Researcher: An arginine in a loop of the target, a gamma-glutamylcyclotransferase from Comamonadaceae, lies among several charged side chains of our antibody Fv.

The target is: MPEGLQRYVFVYGTLRRSGRNDINRLEPTPQFIGMGAVRGRLYHIDWYPGLTLGSDEAVDVVGEVYAIEPALEALLDGYEGIESGLDSEYFKRDLEIDVDGRAYPCLVYEANPAFVRGKTLIGHGDWILFSSGANSIS

The starting Fv, heavy chain (HC) and light chain (LC), is: VH: QVQLVESGGGLVQPGRSLRLSCAASGFTFKDFFMHWVRQVPGKGLEWVSGILNKNGPTVYADFVKGRFTIARDNAKNSLFLQMNSLRAEDTALYYCAKDKRRYRSPGDGNYVWGQGTTVTVSS VL: AIQMTQSPSSLSASVGDRVTITCRTSQTISSGLNWYQQKPGKAPKLLIYDASNLQSGVPSRFSGSGYGTDFTLTISSLQPEDFATYFCQQEFIFSLAFGQGTKVEIK

Numbering is sequential along each chain. What holds them together?

Modeller: All structures and outcomes here are computed, not measured. That arginine, target Arg20, forms salt bridges with LC Asp50 and Glu91 and sits near HC Lys100. LC Phe92, Ile93 and Phe94 cover a patch including target Asn21, Leu26 and Tyr79. Each step is compared with the reference, the best design so far.

Researcher: What does HC Lys54Asn + HC Arg102Thr do?

Modeller: It is predicted to be harmless, with no real gain, so the reference stays. HC Lys54 only grazes target Glu83, and neither HC Arg102 nor either replacement makes lasting contact.

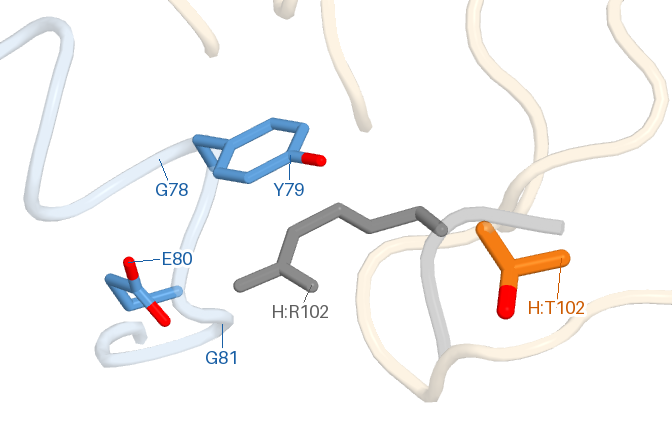
HC Arg102Thr with target residues Gly78 to Gly81, showing the old side chain in gray, the new in orange and the target in blue. Here and below, any dashes link polar atoms that lie close in one sampled model; the text follows the consensus of the predictions, so the two can differ.

Researcher: And HC Tyr103Phe + LC Phe92Asn?

Modeller: Computed binding goes down sharply, and no reliable pose emerges. HC Tyr103 has no stable contact to lose, whereas the LC Phe92 ring rests against target Asn21, Asp22, Arg25 and Leu26. Losing that broad surface is the likelier cause.

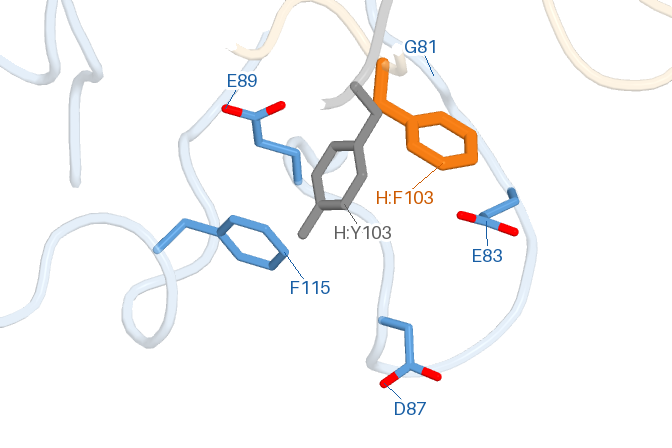
HC Tyr103Phe with target Glu83, Asp87, Glu89 and Phe115.

Researcher: How about HC Leu52Thr + LC Gln90Trp?

Modeller: It underperforms in silico. HC Thr52 still touches target Gly78, and LC Trp90 leans on target Arg25, which the glutamine only brushes. But LC Thr28 leaves target Ser18, and LC Tyr67 leaves target Ser132 and Asn135. The bulky tryptophan may disturb its neighbours, despite new hydrogen bonds nearby.

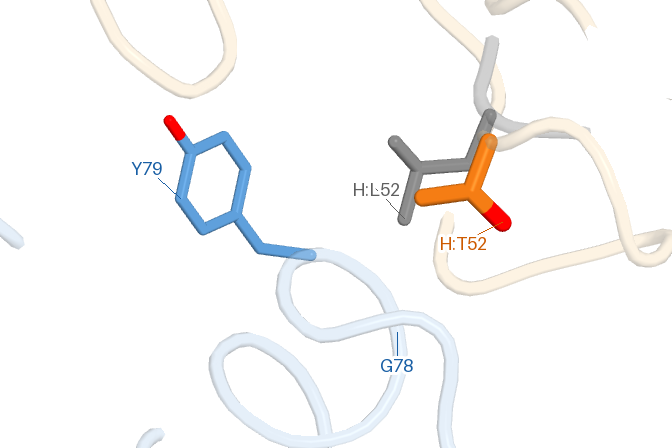
HC Leu52Thr with target Gly78 and Tyr79.

Researcher: What about HC Asp108Ser + LC Phe92Tyr?

Modeller: This is a better predicted binder and becomes the reference. LC Tyr92 keeps the ring's packing and adds hydrogen bonds to the backbone of target Asp22, Arg25 and Leu26, presumably through its hydroxyl. HC Ser108 hydrogen-bonds to target Arg20, where the aspartate had no steady partner. The pose shifts, and HC Arg102 gains a salt bridge with target Glu89. Either substitution could be responsible.

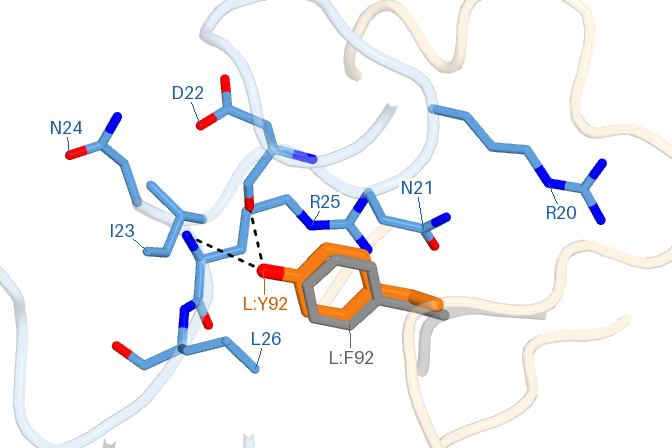
LC Phe92Tyr with target residues Arg20 to Leu26.

Researcher: From there, HC Arg104Pro + LC Ser30Val?

Modeller: The pair is predicted to be very harmful. In the reference, HC Arg104 forms a salt bridge with target Glu80, hydrogen-bonds to target Tyr90 and lies against target Tyr48. Proline can supply neither charge nor a hydrogen-bond donor, and in a shifted pose it meets target Trp47 and Tyr79 instead. LC Val30 touches target Arg20 as the serine does, so I suspect the proline.

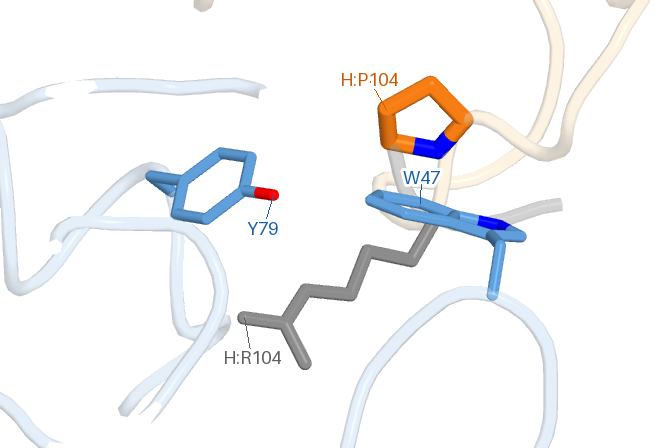
HC Arg104Pro with target Trp47 and Tyr79, the old binder overlaid on the new pose.

Researcher: LC Gln27Tyr + LC Glu91Asn?

Modeller: Computed binding drops steeply, leaving no trustworthy pose. The substitutions remove the glutamine that hydrogen-bonds to target Arg25 and the charge that pairs with target Arg20. Either loss might matter.

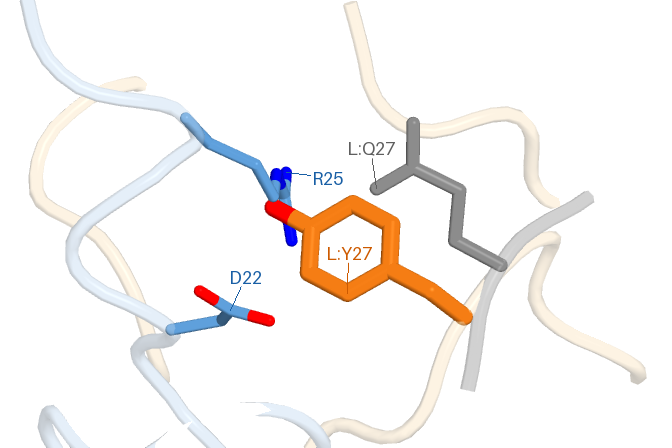
LC Gln27Tyr with target Asp22 and Arg25, the variant overlaid on the reference pose.

Researcher: What happens with HC Ser105His + LC Ser31Asp?

Modeller: Together they are predicted to strengthen binding, and both join the reference. LC position 31 trades contact with target Asn135 for a salt bridge to target Arg20, while LC Glu91 loses its own. HC His105 keeps the serine's backbone hydrogen bond to target Trp47, and HC Lys54 now reaches the backbone of target Ser84. The aspartate may be a better-placed partner for the arginine, but this step doesn't isolate it.

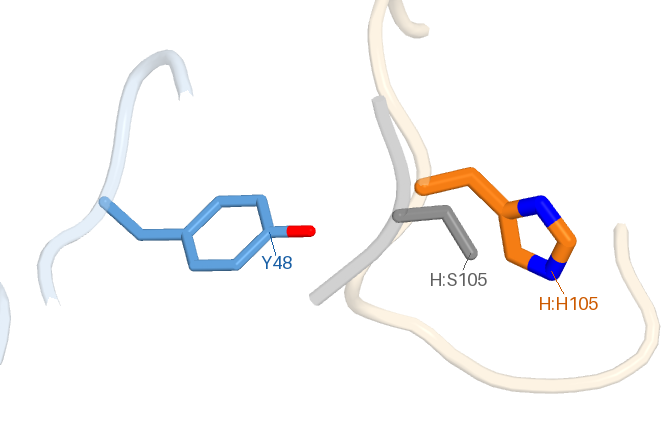
HC Ser105His with target Tyr48.

Researcher: And LC Asp31Leu + LC Phe94Val?

Modeller: That makes a much poorer predicted binder. Leucine touches target Arg20 but cannot balance its charge. Valine seems too short for the surface LC Phe94 covers, target Leu75, Gly78 and Tyr79, and makes no lasting contact. The pose moves too.

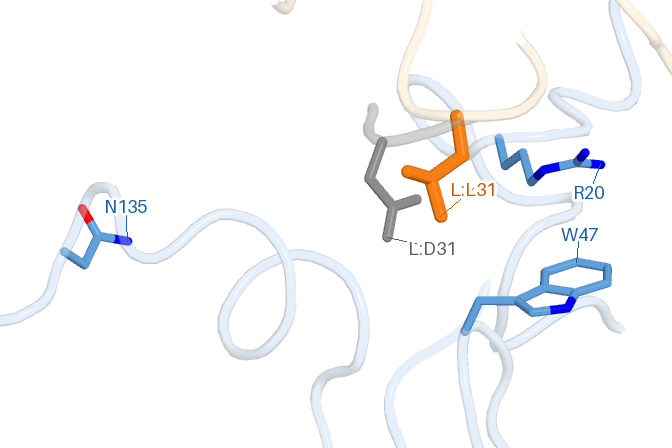
LC Asp31Leu with target Arg20, Trp47 and Asn135.

Researcher: What of LC Asp31Pro + LC Gly32Ala?

Modeller: Computed binding falls a long way, with no dependable pose. The acid paired with target Arg20 is gone, and both substitutions restrict the backbone, which may distort the loop beside that arginine.

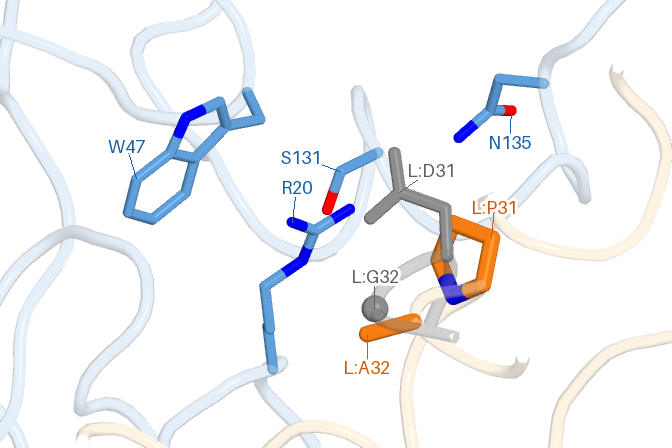
LC Asp31Pro + LC Gly32Ala with target Arg20, Trp47, Ser131 and Asn135.

Researcher: HC Arg104Phe + LC Ile29Glu?

Modeller: It underperforms badly in silico, and the pose is uncertain. Phenylalanine cannot reproduce the arginine's salt bridge to target Glu80 or its hydrogen bonds to target Tyr79 and Tyr90. LC Ile29 scarcely meets the target, but may support its own loop in a way glutamate cannot.

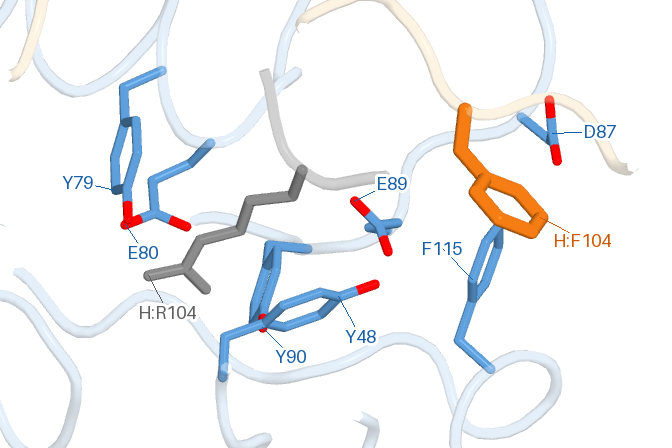
HC Arg104Phe with target Tyr48, Tyr79, Glu80 and Tyr90, the variant overlaid on the reference pose.

Researcher: How does HC Phe33Tyr + HC Arg104Tyr fare?

Modeller: It is predicted to weaken binding. HC Tyr33 gains a hydrogen bond to the backbone of target Tyr79, but HC Tyr104 lies against target Asp87 and Ser88 in an altered pose, without the arginine's partners. That suggests the position needs positive charge as well as bulk.

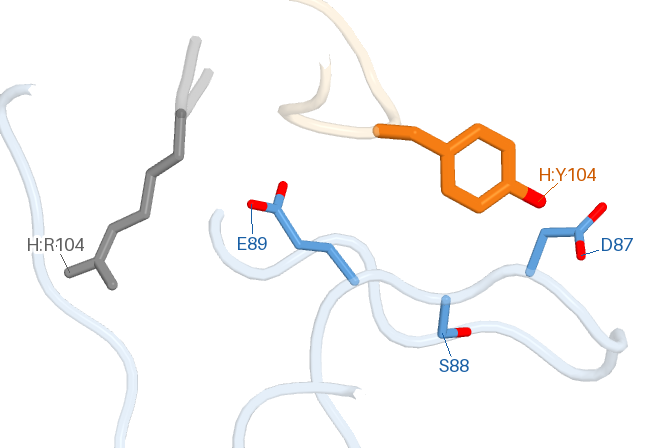
HC Arg104Tyr with target Asp87, Ser88 and Glu89, the old binder overlaid on the new pose.

Researcher: And HC Lys54Glu + LC Ile93Val?

Modeller: Computed binding goes down. Glutamate loses the lysine's hydrogen bond to target Ser84, a contact not yet present when asparagine was tolerated there. The shorter LC Val93 keeps the backbone hydrogen bond to target Asn21 but no longer reaches target Leu26. The pose also shifts, so the cause is hard to assign.

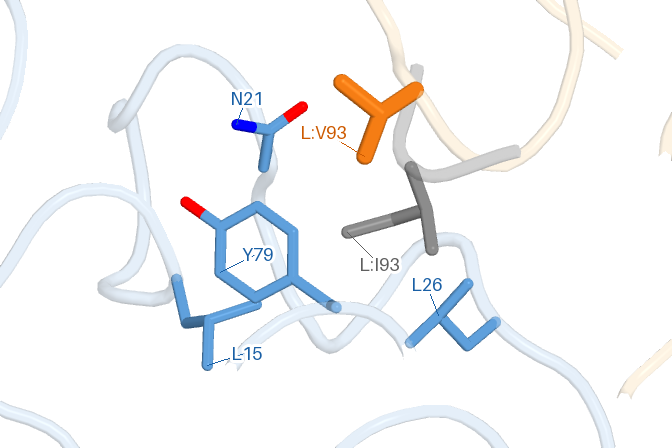
LC Ile93Val with target Leu15, Asn21, Leu26 and Tyr79.

Researcher: What about LC Ser30Gln + LC Tyr92Glu?

Modeller: The result is a poorer predicted binder. In a changed pose, LC Gln30 adds hydrogen bonds to target Ser131 and the Arg20 backbone, and LC Glu92 forms a salt bridge with target Arg25. These apparently don't repay the tyrosine's lost packing and backbone hydrogen bonds.

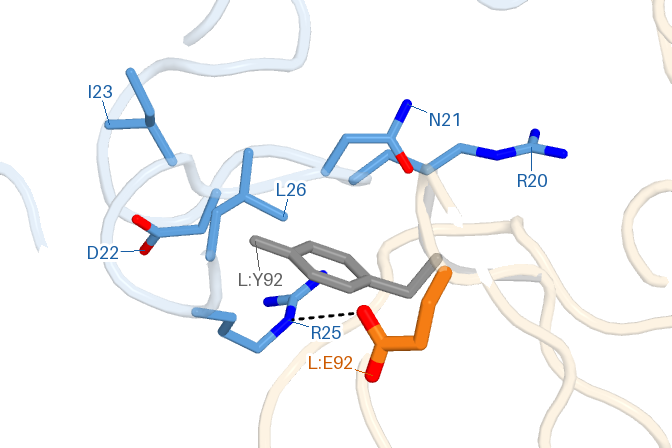
LC Tyr92Glu with target Asn21, Asp22, Arg25 and Leu26.

Researcher: HC Pro106Ser + LC Gly32Gln?

Modeller: They are predicted to be very harmful, and no convincing pose remains. HC Pro106 only skims target Asp46 and Tyr48, as LC Gly32 does target Arg20, so contacts don't explain it. Both may help shape their loops.

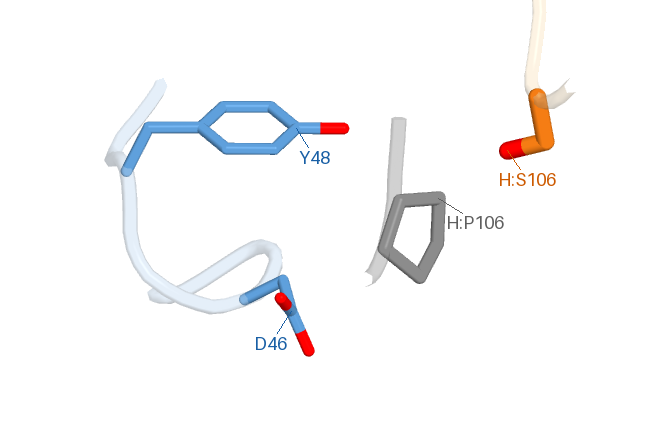
HC Pro106Ser with target Asp46 and Tyr48, the variant overlaid on the reference pose.

Researcher: Which design is best overall?

Modeller: The one carrying HC Ser105His + HC Asp108Ser + LC Ser31Asp + LC Phe92Tyr. It far outperforms the start in silico, with a confidently predicted interface.

Its sequence is: VH: QVQLVESGGGLVQPGRSLRLSCAASGFTFKDFFMHWVRQVPGKGLEWVSGILNKNGPTVYADFVKGRFTIARDNAKNSLFLQMNSLRAEDTALYYCAKDKRRYRHPGSGNYVWGQGTTVTVSS VL: AIQMTQSPSSLSASVGDRVTITCRTSQTISDGLNWYQQKPGKAPKLLIYDASNLQSGVPSRFSGSGYGTDFTLTISSLQPEDFATYFCQQEYIFSLAFGQGTKVEIK

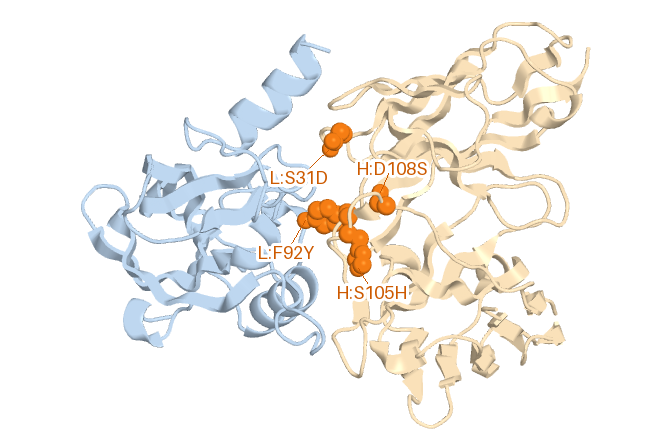
The whole final complex, with the target in pale blue, the binder in pale orange and side chains that differ from the start as orange spheres.

Researcher: So what does this target want from a binder?

Modeller: The predictions favor surrounding target Arg20 with acids at LC 31 and 50 and a serine at HC 108. They favor tyrosine at LC 92 against target Asn21, Asp22, Arg25 and Leu26, with isoleucine and phenylalanine at LC 93 and 94 extending the packing to target Tyr79 and Leu75. Arginines at HC 102 and 104 suit target Glu89 and Glu80, respectively.

Substitutions come in pairs, so individual effects remain inferences. Still, the predictions argue against shrinking the side chains at LC 92 to 94, removing the charge at HC 104 or LC 31, or enlarging LC Gly32.